Minibinder against a Myxococcia winged helix-turn-helix regulator: what does this site ask for?

The target is a winged helix-turn-helix transcriptional regulator from Myxococcia, a fold best known for binding DNA. The binder is a 79-residue helical minibinder. Mutations are tried one round at a time on the parent sequence, meaning the best design so far.

Target sequence: MSQKLITAPPSNDQILQMATRLRVLGEPLRLRLVHQLLQGEFNVTALSVQLGTTQPNISKHLKVLQQNGIVTRRTHKSSAFYGIADRSVVTLCDTVRTGLGISA

Starting binder: MSKLERLNAILTELLSIDDKLFIYKGSLKKKLKKEKKKGSKKAKRLRKKIKETEEKEKFVDKLEFEMFEKIDEQEAKEQ

The chemical problem is a mixed surface. On the target, K60 and K63 lie on a helix and R73 and R74 on a strand, so the site is rich in positive charge. Between and beside them are small or greasy patches: P56, V64, T75 and A80, plus the polar S59, S78 and S79. A binder has to deal with both characters at once. The starting design lays two helices over this. Helix 1 brings L11, L15, D18, D19, F22 and I23, and helix 2 brings D61, E64, F65, F68 and D72.

Structures and outcomes here are all computed: every verdict on binding comes from a score on a predicted interface, not from an experiment.

1. The first mutation is E57M, on the binder's helix 2. In the parent sequence E57 only grazes the target's R73. Predicted annotation for E57M: affinity-neutral, or close to it, so the parent stays as it is. M57 grazes R73 in the same way. The swap removes a negative charge near an arginine, but the contact is so slight that there is probably little to lose.

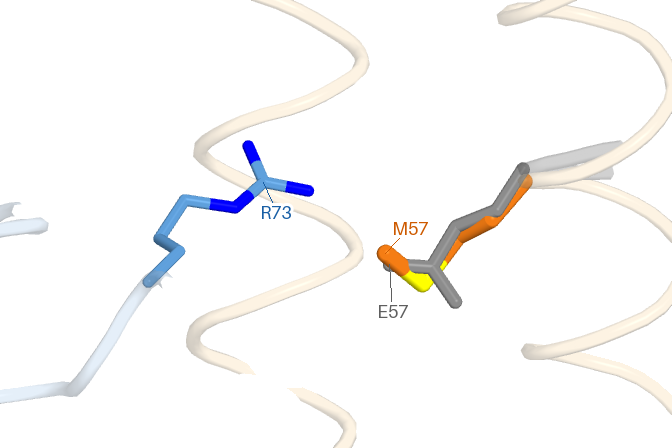
Close-up of E57M with the target's R73; the old side chain is gray, the new one orange and the target residue blue. These views use one predicted model apiece and draw its polar contacts as dashes; a bond that most other predictions lack is treated as absent in the text.

2. This round combines L15I/F22Q/F65L. In the parent, L15 sits against the target's P56 and S59, F22 covers R73, R74, T75 and A80, and F65 lies on K63 and Q67. Regarding the target, the triple variant is predicted to be a far worse binder than the parent, which is kept. The model no longer settles on a reliable placement, so there are no new contacts to read. Swapping the aromatic F22 for a polar glutamine is a plausible contributor, but the three changes can't be separated here.

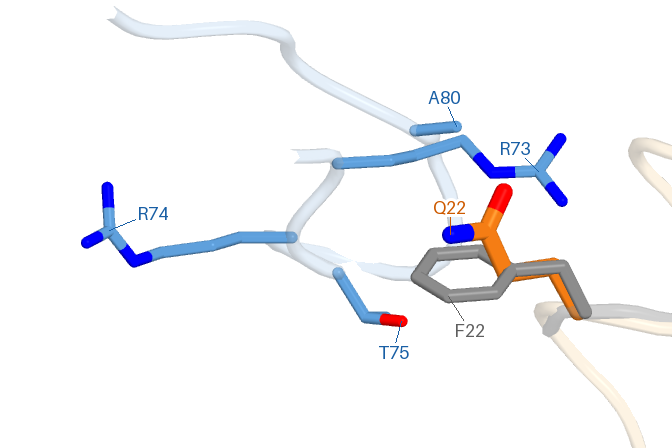
Close-up of F22Q laid onto the earlier design's pose, with the target's R73, R74, T75 and A80.

3. Now F65L alone, on helix 2, where F65 rests on the target's K63 and Q67. Introduced into this binder, F65L is a predicted setback for binding, a plain one rather than a severe one, and the parent is unchanged. Again no dependable arrangement of the complex comes out. Leucine is still hydrophobic but has no aromatic ring, so the loss may reflect what a flat ring offers beside a lysine.

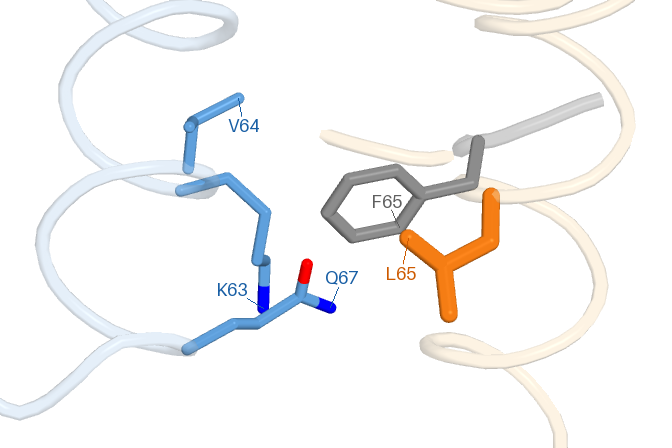
Close-up of F65L with the target's K63, V64 and Q67.

4. Next comes N8K/T12D/F65Q. N8 and T12, on helix 1, each have only a marginal contact with the target's P56, while F65 has its usual place on K63 and Q67. The sequence containing all three is predicted to bind the target much more loosely, so the parent carries on. The model offers no trustworthy pose. One likely problem is that K8 adds positive charge facing an already positive site, though the round can't say how much each mutation costs.

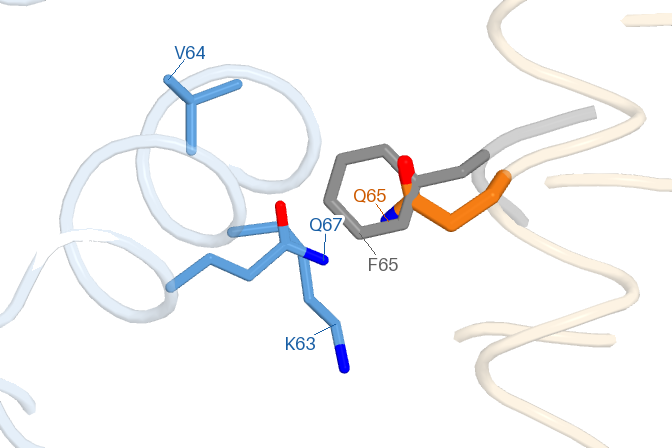
Close-up of F65Q with the target's K63, V64 and Q67.

5. The set here is F65S/K70L/A76K, all on helix 2. F65 makes the contacts already described; K70 and A76 have no lasting contact with the target. Binding to the target under this set is predicted to be preserved, more or less, and the parent stays. S65 now hydrogen-bonds to the target's Q67. On helix 1, L11 gains K60, T12 settles on P56, and L15 trades P56 for K60, while D72 loses its salt bridge with K60. The helix 1 contacts may compensate for what helix 2 gives up, but with three changes together that is only a guess.

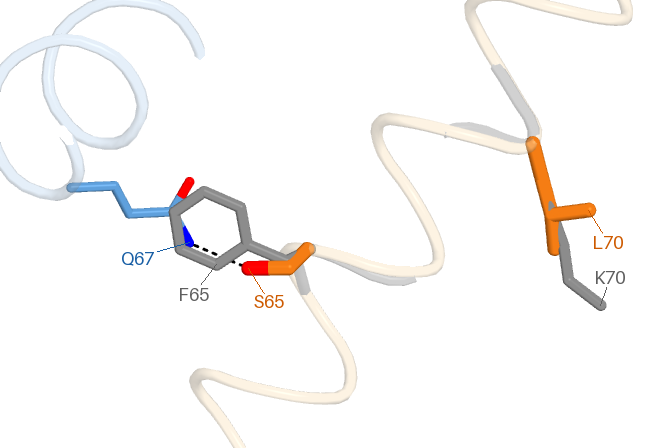
Close-up of F65S and K70L, the old binder laid onto the new pose, with the target's Q67.

6. This one is I23H/F65D/F68D. I23, on helix 1, touches the target's S78 and S79; F65 covers K63 and Q67; F68, also on helix 2, covers K60 and K63. Under this set, the interface with the target is predicted to become far weaker, and the parent is retained. No stable placement is found. Two aspartates near lysines might look attractive on charge alone, yet they also remove two aromatic side chains, and that loss of hydrophobic surface may outweigh it.

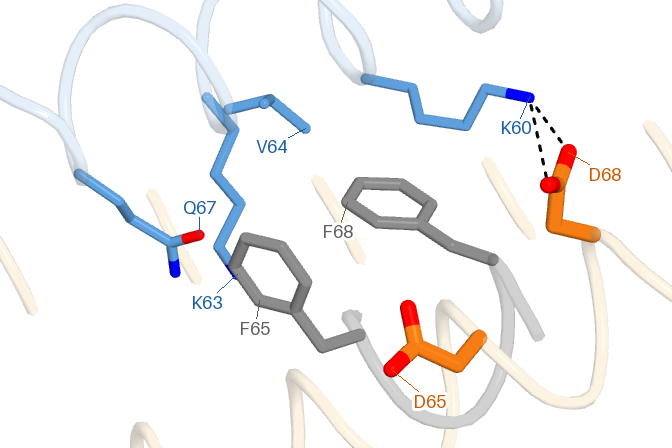
Close-up of F68D and F65D with the target's K60, K63, V64 and Q67.

7. D19N is a single change on helix 1. D19 forms a salt bridge with the target's R73. Predicted annotation for D19N: roughly affinity-neutral, so D19 remains in the parent. N19 keeps only light contact with R73 and A80, and elsewhere F65 picks up V64. Asparagine is close to aspartate in size but uncharged, which suggests that this particular salt bridge is not indispensable.

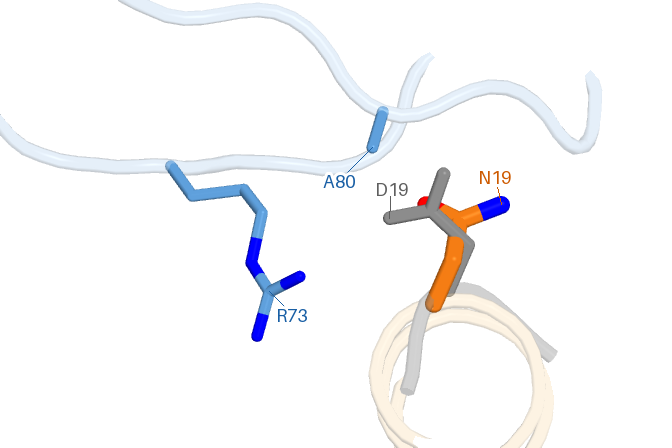
Close-up of D19N with the target's R73 and A80.

8. I23L follows, at the helix 1 position that lies on the target's S78 and S79. Regarding the target, the I23L variant is predicted to be about as good a binder as the parent, which is not replaced. L23 keeps both serines and adds T75, and F65 again reaches V64. The two side chains are similar in size and greasiness, so near-equivalence is what one would expect.

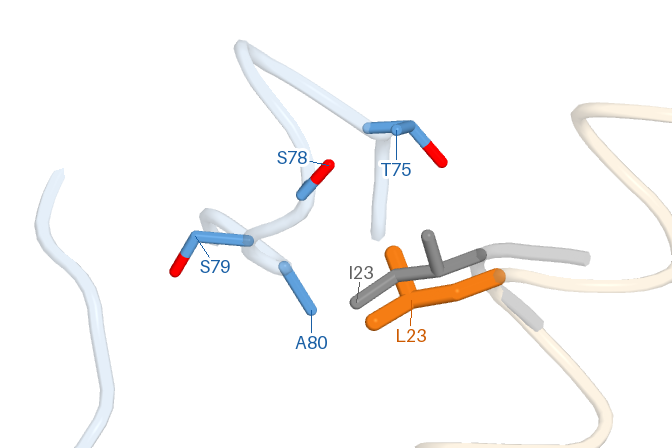
Close-up of I23L with the target's T75, S78, S79 and A80.

9. Back to position 19, this time with D19Y. The parent's D19 is still paired with the target's R73. Introduced into this binder, D19Y is a severe predicted setback for binding, and the parent keeps its aspartate. The complex has no settled pose. Since the uncharged N19 is tolerated, the missing charge alone is a poor explanation; the bulk of the tyrosine ring is the likelier trouble.

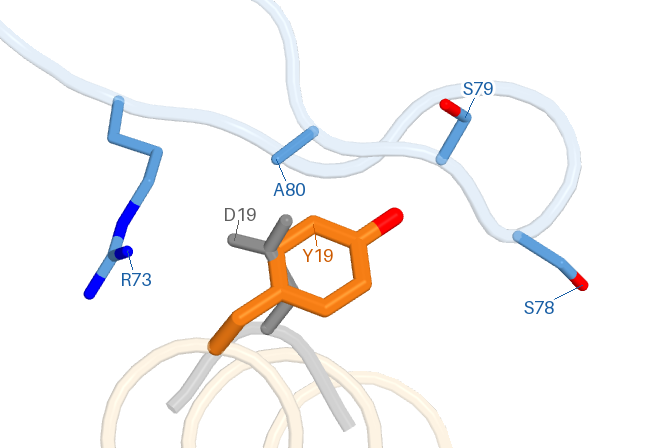
Close-up of D19Y with the target's R73, S78, S79 and A80.

10. F68W swaps one aromatic for a larger one on helix 2. F68 lies across the target's K60 and K63. The sequence containing F68W is predicted to bind the target far more loosely, so F68 stays in the parent. No reliable pose survives. Tryptophan is also aromatic and hydrophobic, so the extra size is the natural suspect: there may be no room for it here.

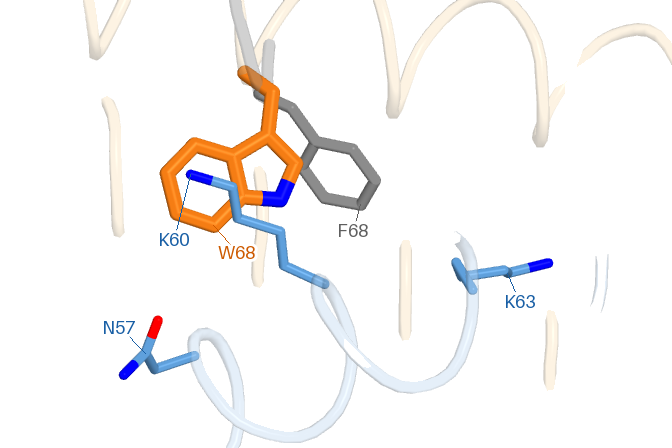
Close-up of F68W laid onto the earlier design's pose, with the target's N57, K60 and K63.

11. I23K puts a long, charged side chain where I23 meets the target's S78 and S79. Binding to the target under I23K is predicted to be impaired, clearly though not drastically, and the parent is kept. K23 still lies on both serines, but D19 loses its salt bridge with R73. A new positive charge in a region that already has arginines is probably unwelcome.

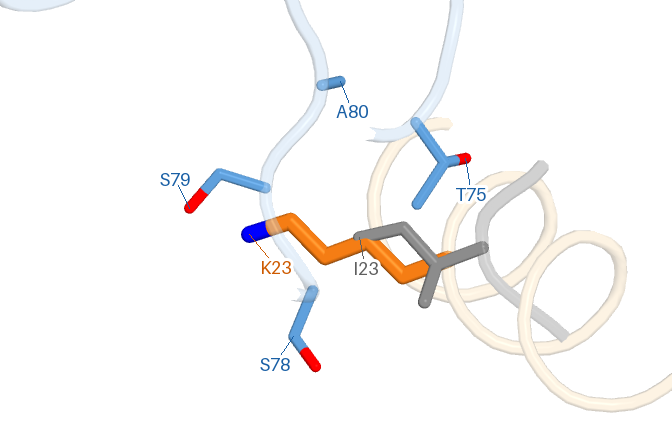
Close-up of I23K with the target's T75, S78, S79 and A80.

12. Here L7Y/T12A/D72A go in together. L7 has no lasting target contact, T12 only brushes P56, and D72 on helix 2 makes a salt bridge with K60. Under this set, the interface with the target is predicted to become stronger, and the triple mutant becomes the new parent sequence. A12 now sits firmly on P56, L11 gains K60, and L15 moves off P56 to K60 and K63. Y7 touches nothing consistently, the D72 salt bridge is gone, and F65 loses both K63 and Q67. A small side chain at 12 may let helix 1 sit better, but the gain belongs to the set, not to any one member.

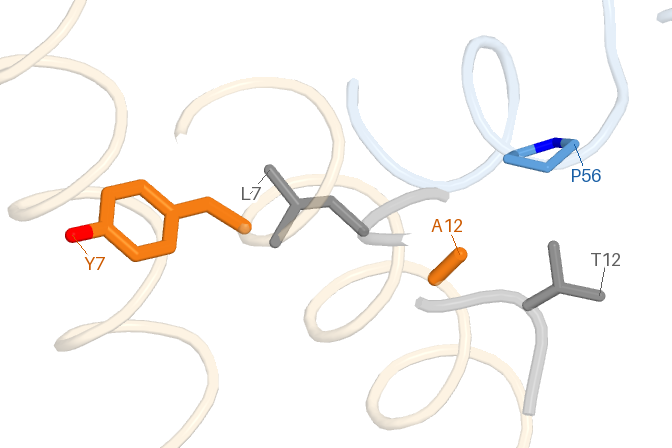
Close-up of T12A and L7Y with the target's P56.

13. On the new parent, K77A changes a residue near the end of the binder that has no steady contact with the target. Predicted annotation for K77A: essentially affinity-neutral, so K77 stays. A77 makes no steady contact either. A position this detached from the interface has little direct say in binding.

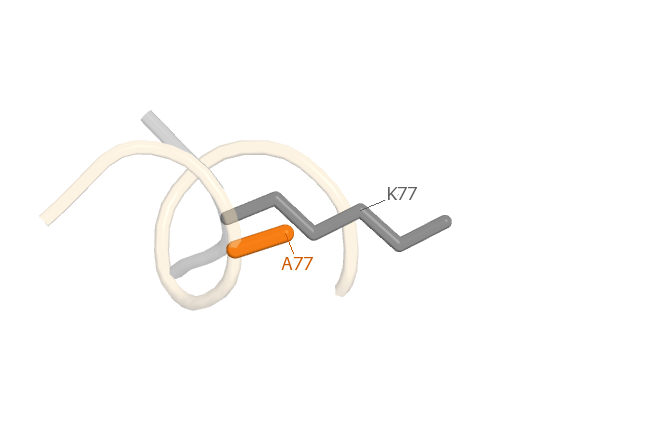
Close-up of K77A; no target residue is close enough to be drawn.

14. I23T returns to the loop-facing position. In the current parent, I23 contacts the target's S78, S79 and A80. Regarding the target, the I23T variant is predicted to be about as good a binder as the parent, and I23 is retained. T23 keeps the same three contacts. Threonine is compact and uncharged, which seems to be enough here.

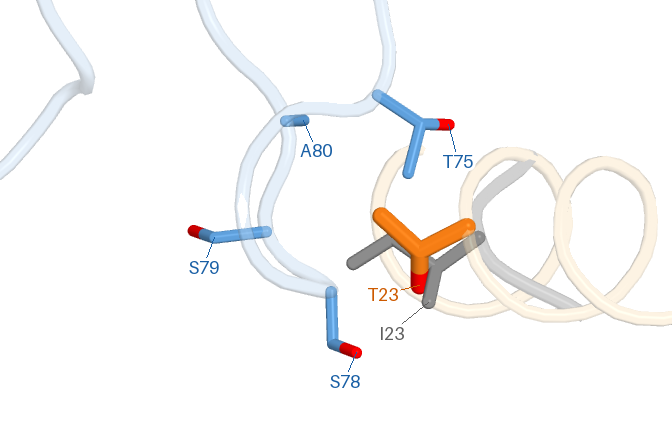
Close-up of I23T with the target's T75, S78, S79 and A80.

15. I23F tries an aromatic ring at the same spot, against the same S78, S79 and A80. Introduced into this binder, I23F is a large predicted setback for binding, and the parent is unchanged. The model can't place the complex with any assurance. Leucine and threonine are both accepted here, so the size of the phenyl ring is the probable obstacle.

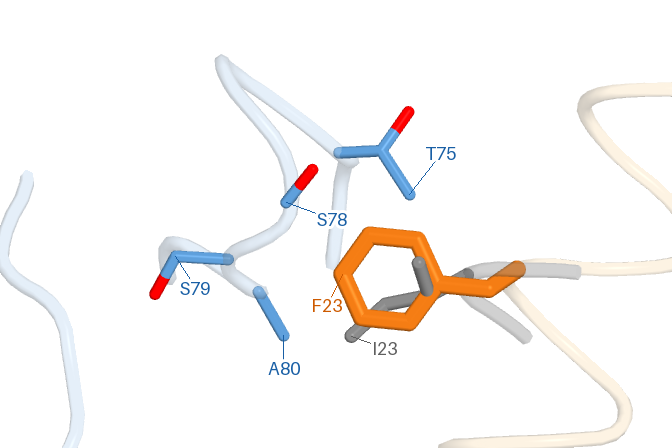
Close-up of I23F with the target's T75, S78, S79 and A80.

16. F65A revisits helix 2. Since the triple mutant was adopted, F65 no longer has a steady contact with the target. The sequence containing F65A is predicted to bind the target more tightly, and it becomes the parent. A65 has no steady contact either, so the contacts don't explain the gain. Removing a large hydrophobic side chain that has lost its partners is one possible reason.

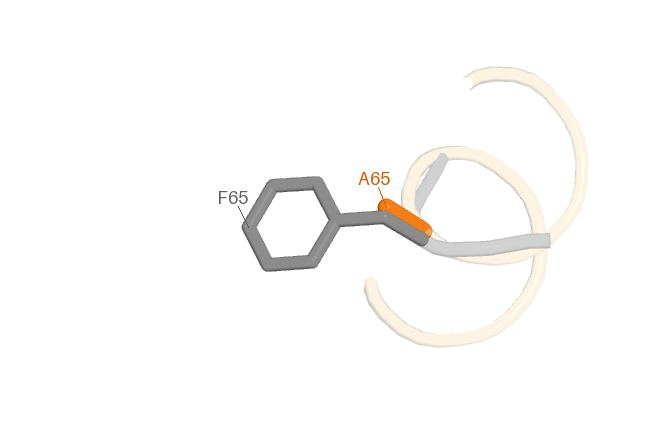
Close-up of F65A; no target residue is close enough to be drawn.

17. D19E lengthens the acidic side chain on helix 1. In this parent, D19 has a salt bridge with the target's R73 and a hydrogen bond to Y82. Binding to the target under D19E is predicted to be improved, and the mutation is carried forward. E19 now rests on A80 and keeps the hydrogen bond to Y82, while the R73 salt bridge is no longer seen. The extra length may help it reach A80 while keeping a negative charge in a positive neighborhood.

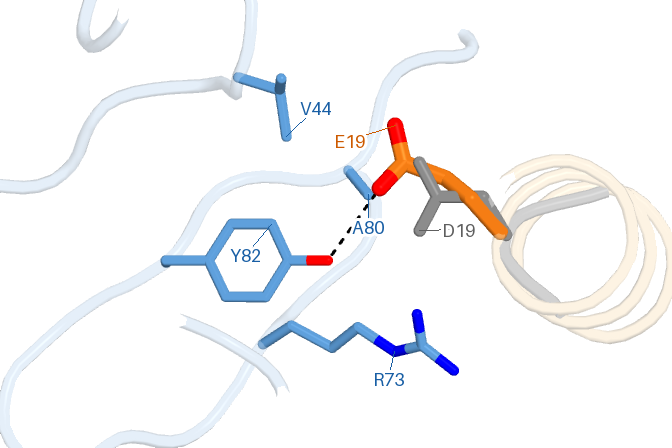
Close-up of D19E with the target's V44, R73, A80 and Y82.

That is the last round, and its product is the overall best: the start plus L7Y/T12A/D72A, F65A and D19E. It is predicted to be far better than the starting design.

Final binder: MSKLERYNAILAELLSIDEKLFIYKGSLKKKLKKEKKKGSKKAKRLRKKIKETEEKEKFVDKLEAEMFEKIAEQEAKEQ

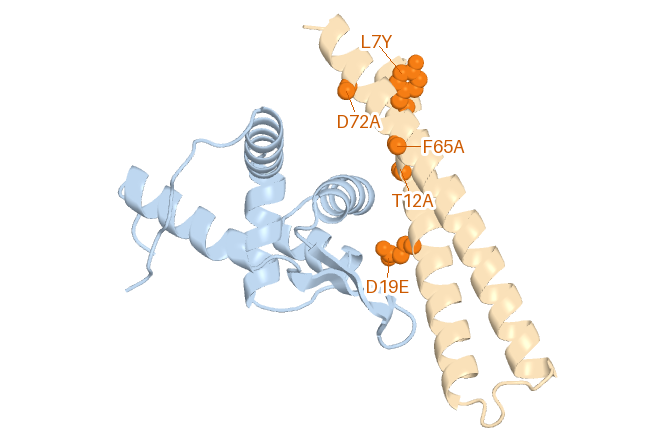
The whole final complex, target pale blue and binder pale orange, with the side chains that differ from the start as orange spheres.

So what does this target want from a binder? The predictions favor a hydrophobic core with acids around it. On helix 1, L11 and L15 cover the target's K60 and K63, with L15 also on S59, and a small A12 sits on P56. F22 spans R73, R74, T75 and A80; its only replacement, glutamine, failed as part of a set, so its importance is likely rather than proven. On helix 2, F68 lies on K60, K63 and V64. Keep it as phenylalanine: tryptophan alone is predicted to be far worse, and aspartate fails in company.

For charge, D18 bridges K63 and R73, while D61 and E64 bridge K63. None of these three was varied, so keeping them is sensible but untested. More salt bridges are not automatically better, since the best design lacks the one from D72. Position 19 favors glutamate, accepts aspartate or asparagine, and rejects tyrosine.

Position 23 faces S78, S79 and A80 and wants something modest and uncharged: isoleucine, leucine and threonine look interchangeable, lysine is worse, and phenylalanine much worse. Position 65 depends on its background. Leucine hurts while F65 is still in contact, but alanine helps once that contact is gone. Above all, the predictions advise against oversized rings at 19, 23 and 68, and against new positive charge facing this basic surface.